# Fitting an antibody to a mixed polar and hydrophobic surface

A surface that mixes charged side chains with exposed hydrophobic ones poses a double problem: a binder must cover the greasy patches while replacing the water it strips from polar groups. Here that surface lay on helices and loops of the RsbT co-antagonist protein RsbRD N-terminal domain-containing protein from Methylocystis.

Target sequence: MARLLADAEHSIAAHWERCLDTGVAGATKEATDRVDARIHAYFEALKALPAAPEDEAIIAAISALYDDLMRIDAETGGGFLEEAERDLLDPLIVNAAEAAGLDTHKFRRRQPTGRPLDFSATRGR

Starting antibody Fv: VH: QVQLVQSGAEVKKPGSSVKVSCKASGGNFIDNFISWVRQAPGQGLEYLGWIYPNTDVVKYNEKFKGRVTITADKSTSTAYMELSSLRSEDTAVYYCARDGDRPGSSPNQLEYWGQGTMVTVSS VL: DVVMTQSPLSLPVTLGQPASISCRSSQSLLYFIVSNLLYWFQQRPGQSPRRLIYKVSNRDSGVPDRFSGSGSGTDFTLKISRVEAEDVGVYYCMQSLHRPPTFGQGTKLEIK

The prefixes H: and L: mark the binder's heavy and light chains, and unprefixed residues belong to the target. Numbering is sequential along each chain and follows no antibody scheme. All structures and outcomes were computed, and none was measured. Each design was made from, and compared with, the current lead, initially the starting Fv.

## Design 1

H:Y52F with L:S35N was predicted to strengthen binding, and this design became the current lead. L:Ser35 had lacked a steady partner, whereas the longer asparagine hydrogen-bonded to Asp67 and to the side chain and backbone of Ser63. H:Phe52 still rested against Glu75 but lost the tyrosine's hydrogen bond. The new amide contacts plausibly outweighed that loss, though neither change was tested alone.

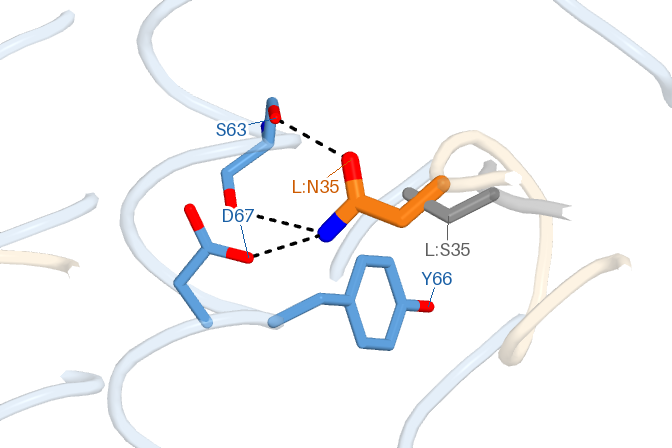
L:S35N beside Ser63, Tyr66 and Asp67, with the old side chain gray, the new one orange and target residues blue. Dashes in these pictures mark polar contacts in a single prediction; the text follows the consensus of the predictions, so the two can differ.

## Design 2

L:L30F and L:K55N brought a large predicted loss. L:Leu30 had lain against Asp118, and L:Lys55 had formed a salt bridge with Asp67, which neutral asparagine could not reproduce. The variant had no reliable pose, so lost charge pairing was only a possible explanation.

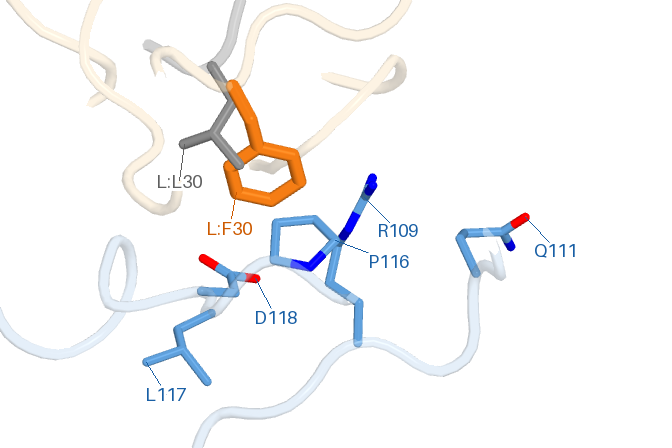
L:L30F near Pro116, Leu117 and Asp118.

## Design 3

With H:F52Y, H:G104S and L:F32N, predicted binding was greatly reduced. In the current lead, H:Phe52 touched Glu75, the H:Gly104 backbone hydrogen-bonded to Asp68, and L:Phe32 covered Tyr66 and Arg86. Putting an amide in place of that ring, or restricting the glycine's backbone, might have been costly, but the new contacts were uncertain.

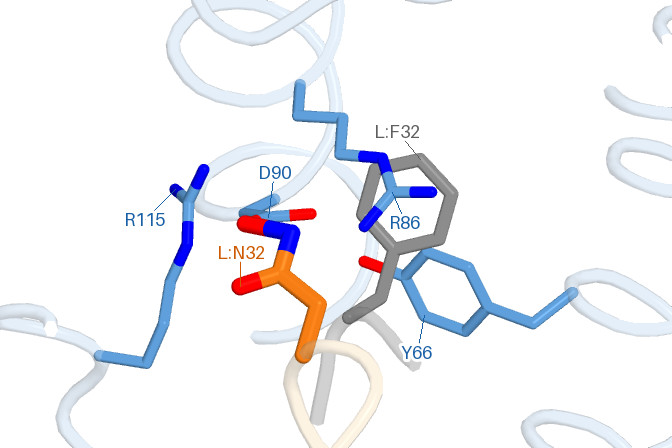
L:F32N with Tyr66, Arg86 and Asp90.

## Design 4

H:G104S, H:Q109P and L:F32N were predicted to be strongly deleterious. H:Gln109 had no steady contact to lose, and no dependable pose emerged. The changes shared with design 3 were the natural suspects, although their effects could not be separated.

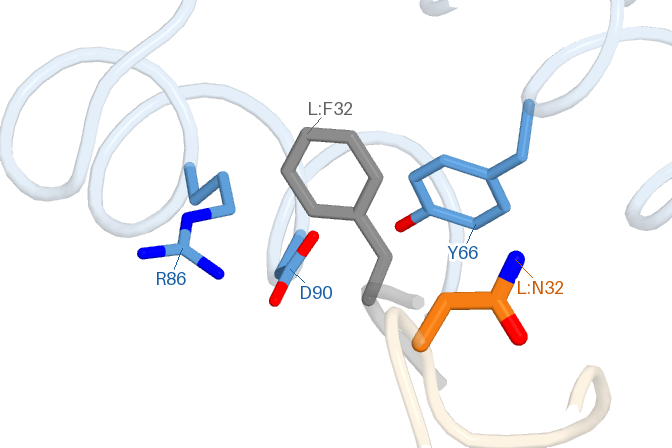
L:F32N laid onto the earlier design's pose, beside Tyr66, Arg86 and Asp90.

## Design 5

H:T55N and H:V58T were predicted to be about neutral and were not kept. Asparagine preserved the threonine's hydrogen bond to the Glu75 backbone, suggesting that either small polar side chain could serve. Position H:58 made no steady contact either way, while L:Tyr31 lost its packing against Tyr66.

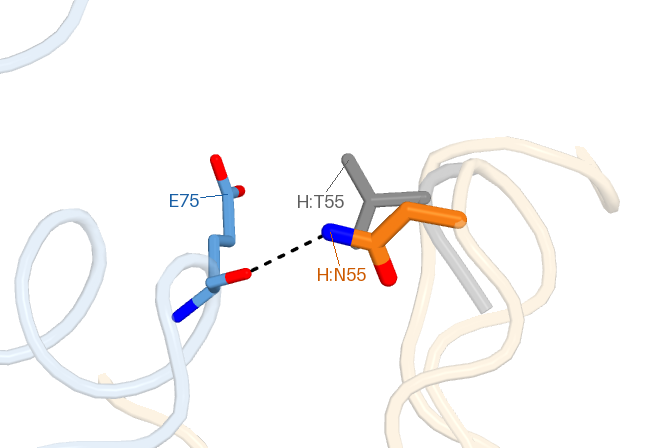
H:T55N next to Glu75.

## Design 6

Combining H:F33Y with L:F32Y was predicted to weaken binding greatly. H:Phe33 had rested on Ala74 and Glu75, and L:Phe32 on Tyr66 and Arg86. Each change added a hydroxyl, which needs room and, if buried, a partner. Without a trustworthy pose, neither site could be blamed.

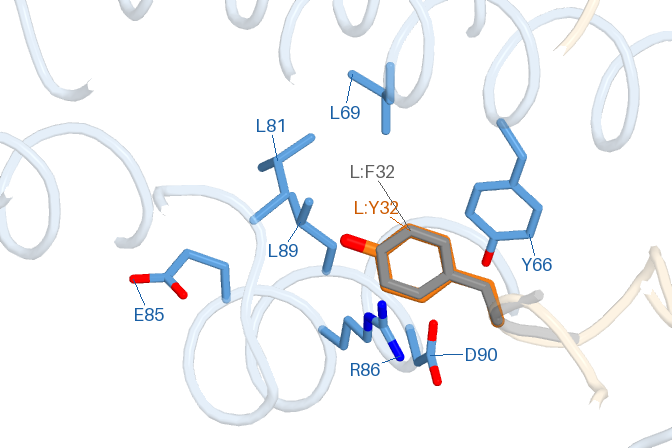
L:F32Y among Tyr66, Leu69, Leu81, Arg86 and Asp90.

## Design 7

After H:G104P, L:I33G and L:V34A, the modelled interface deteriorated sharply. L:Ile33 had contacted Tyr66, Leu117 and Phe119, while L:Val34 met Ile62, Ser63, Tyr66 and Phe119. Trimming both probably left this largely hydrophobic patch underfilled, and proline lacked the backbone NH that glycine could offer Asp68. The variant's own placement was unresolved.

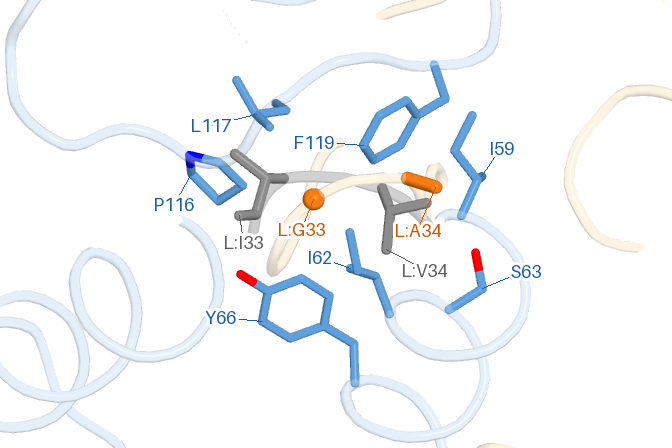
L:I33G and L:V34A facing Ile62, Tyr66, Leu117 and Phe119.

## Design 8

H:N108L and L:I33V gave a predicted gain, and both were carried forward. Valine gave up Tyr66 but kept the packing against Leu117 and Phe119 and the backbone hydrogen bond to Phe119. Neighbouring L:Phe32 gained contact with Asp90. Position H:108 had no steady partner before or after, so the contacts did not clearly explain the gain.

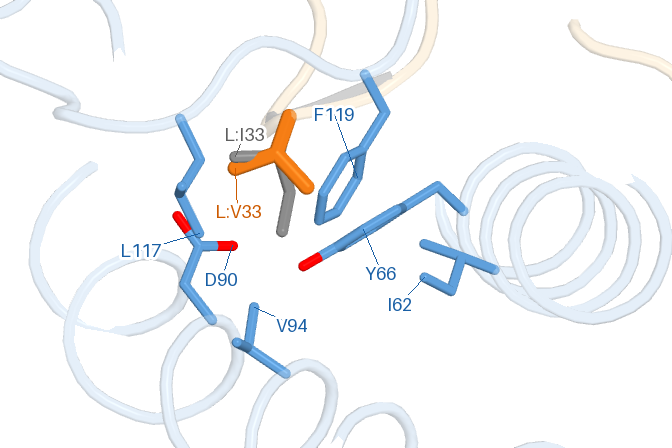
L:I33V amid Tyr66, Asp90, Leu117 and Phe119.

## Design 9

Predicted binding was reduced by L:V33I and L:V34W. Both larger residues reached more of the target, with tryptophan extending to Ile59 and Arg123. However, the backbone bond to Phe119 disappeared, as did hydrogen bonds from L:Asn35 to the Ser63 and Asp67 side chains and from H:Thr55 to Glu75. The added bulk may have displaced these polar partners.

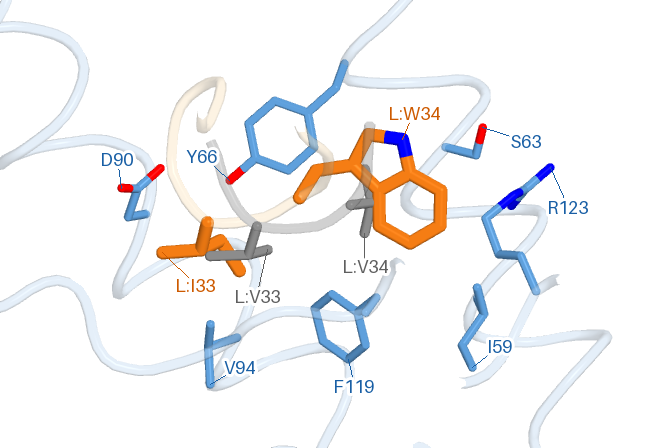
L:V34W and L:V33I with Ile59, Tyr66, Phe119 and Arg123.

## Design 10

H:F33E together with L:L30F produced a large predicted loss. H:Phe33 had lain across Arg71, Ala74 and Glu75, and glutamate would replace that broad ring with a negative charge near Glu75. Yet no credible pose was obtained, and L:L30F, beside Asp118, had also featured in design 2, so either change could have contributed.

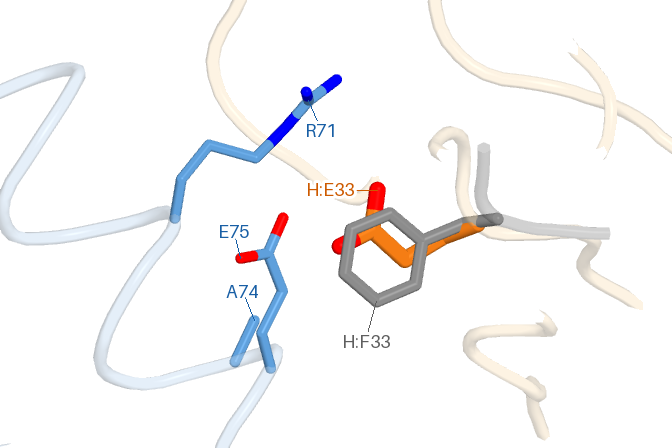
H:F33E beside Arg71, Ala74 and Glu75.

## Design 11

The modelled interface improved with H:S106A and L:F32G, making this the current lead. Alanine settled against Met70, a suitable nonpolar partner that serine had only grazed. Glycine surrendered the ring's packing against Tyr66, Arg86 and Asp90, while L:Asn35 regained a bond to the Ser63 backbone. The ring was evidently dispensable here, and glycine's flexibility may have helped the loop settle.

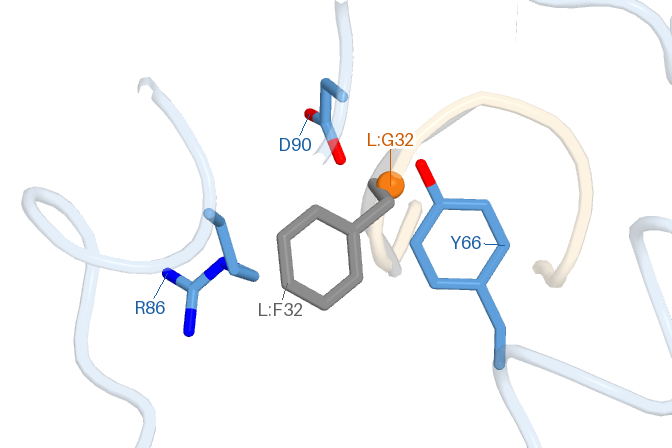
L:F32G near Tyr66, Arg86 and Asp90.

## Design 12

L:V34L plus L:N35R was predicted to be strongly deleterious. Arginine abandoned the asparagine's hydrogen bonds to Ser63 and Asp67 and merely brushed Arg123. Leucine touched Ser63 and Tyr66 but lost Ile62 and Phe119. Nearby hydrogen bonds to Phe119 and Ser120 also vanished, suggesting that the longer side chains had shifted the loop.

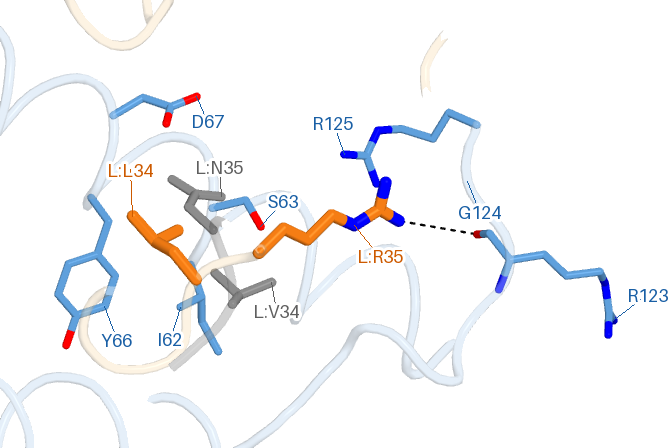
L:V34L and L:N35R with Ile62, Ser63, Asp67 and Arg123.

## Design 13

Predicted binding fell steeply with H:F33R and H:P107K. The original rings had together covered Met70, Arg71, Ala74 and Glu75. Flexible cations might pack poorly there and repel Arg71, although the modelled complex was too uncertain to show this.

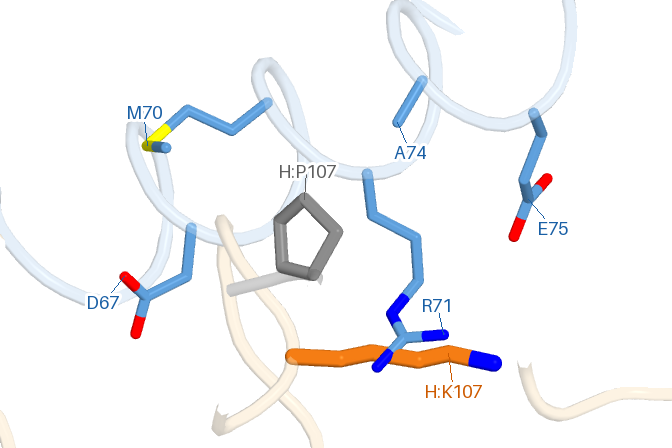
H:P107K laid onto the earlier design's pose, near Met70, Arg71 and Ala74.

## Design 14

H:V57I and H:P107N were predicted to weaken binding. Isoleucine kept the valine's contact with Thr76 and added Gly77. Asparagine only skimmed Met70 and Ala74, whereas proline had sat against both and Arg71, so losing that compact nonpolar ring seemed the likelier cause.

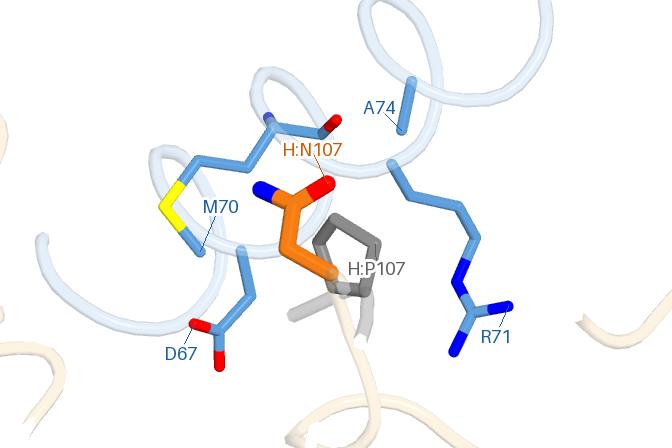
H:P107N facing Met70, Arg71 and Ala74.

## Design 15

H:K59Y with L:G32F led to a predicted loss. Tyrosine lost the lysine's packing and hydrogen bond at the Gly77 backbone, and H:Val57 left Thr76. Restored L:Phe32 again met Tyr66, Arg86 and Asp90, but that packing either failed to compensate or carried its own cost.

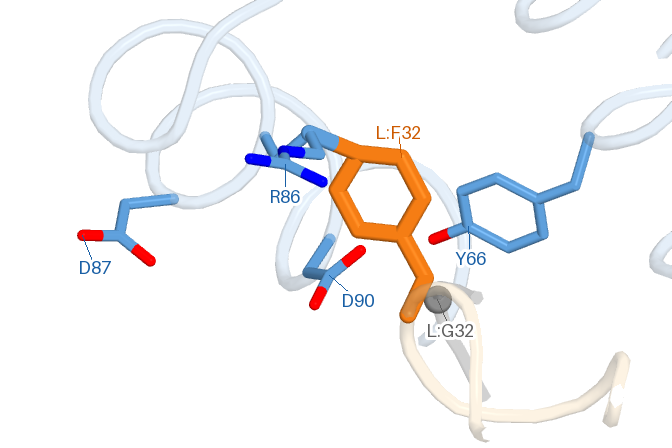
L:G32F alongside Tyr66, Arg86 and Asp90.

## Design 16

H:G104T, L:V33I and L:R99N were predicted to be beneficial, and all entered the current lead. Threonine traded glycine's backbone bond with Asp68 for a hydrogen bond to Asp67, while H:Ser105 picked up Asp68. Isoleucine gained Ile62 and Asp90, lost Leu117 and kept the backbone bond to Phe119. L:Asn99 lacked the arginine's glancing contact with Ala74. Better pairing with the acidic residues plausibly helped, but no change was isolated.

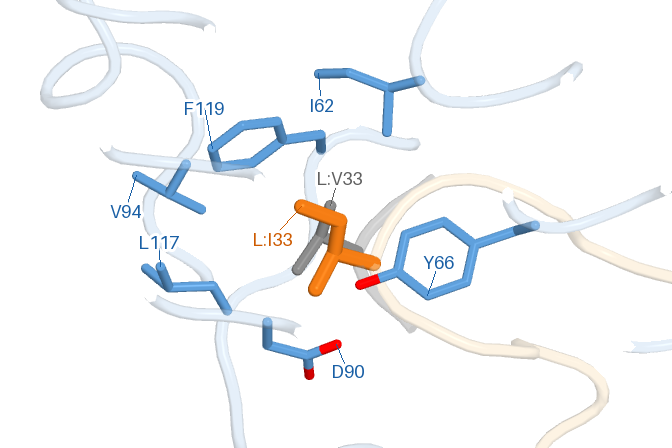
L:V33I among Ile62, Tyr66, Asp90 and Phe119.

## Design 17

The modelled interface deteriorated with H:R102D and H:A106S. Reversing the charge removed the salt bridge from H:Arg102 to Asp68, and the bonds from H:Thr104 to Asp67 and H:Ser105 to Asp68 went too. New backbone bonds to Arg71 apparently did not compensate. Serine touched Asp67 as alanine had, leaving charge repulsion the more plausible explanation.

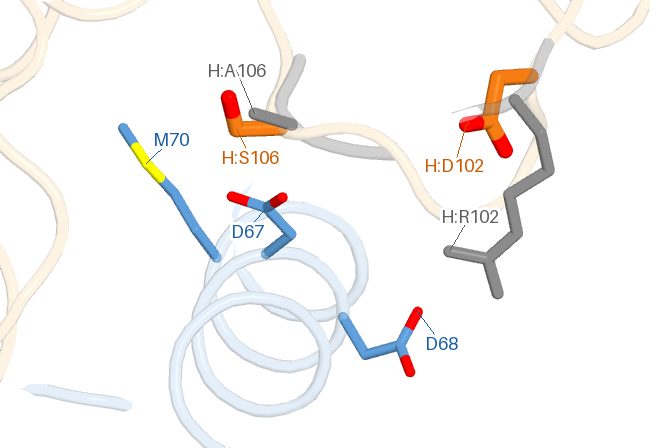
H:A106S and H:R102D beside Asp67, Asp68 and Met70.

## What the predictions favored

Design 16 was the overall best, with predicted binding greatly improved over the start and a moderately confident modelled interface. It carried H:Y52F, H:G104T, H:S106A, H:N108L, L:F32G, L:S35N and L:R99N.

Final sequence: VH: QVQLVQSGAEVKKPGSSVKVSCKASGGNFIDNFISWVRQAPGQGLEYLGWIFPNTDVVKYNEKFKGRVTITADKSTSTAYMELSSLRSEDTAVYYCARDGDRPTSAPLQLEYWGQGTMVTVSS VL: DVVMTQSPLSLPVTLGQPASISCRSSQSLLYGIVNNLLYWFQQRPGQSPRRLIYKVSNRDSGVPDRFSGSGSGTDFTLKISRVEAEDVGVYYCMQSLHNPPTFGQGTKLEIK

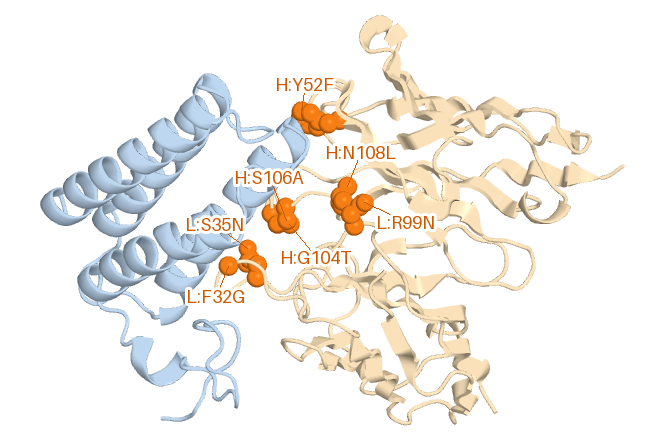
The whole final complex, with the target pale blue, the binder pale orange and side chains that differ from the start as orange spheres.

On the light chain, the predictions favored isoleucine or valine at L:33 and valine at L:34 against the Ile62, Tyr66 and Phe119 patch, with the backbone bond to Phe119 intact. Glycine sufficed at L:32, while L:Asn35 and L:Lys55 supplied an amide and a positive charge for Ser63 and Asp67.

On the heavy chain, they favored nonpolar rings at H:33 and H:107 over the helix from Met70 to Glu75, and hydrogen-bond donors at H:55 and H:59 for the target backbone. Asp67 and Asp68 were best matched by a cation at H:102 and hydroxyls at H:104 and H:105.

The predictions disfavored designs that replaced those rings with more polar or charged residues, put an acid near Asp68, stripped down L:33 and L:34, or enlarged L:34 and L:35. Because changes always came in groups, these preferences remained inferences. The recurring pattern was that extra packing did not rescue predicted binding when established hydrogen bonds were lost without adequate replacement.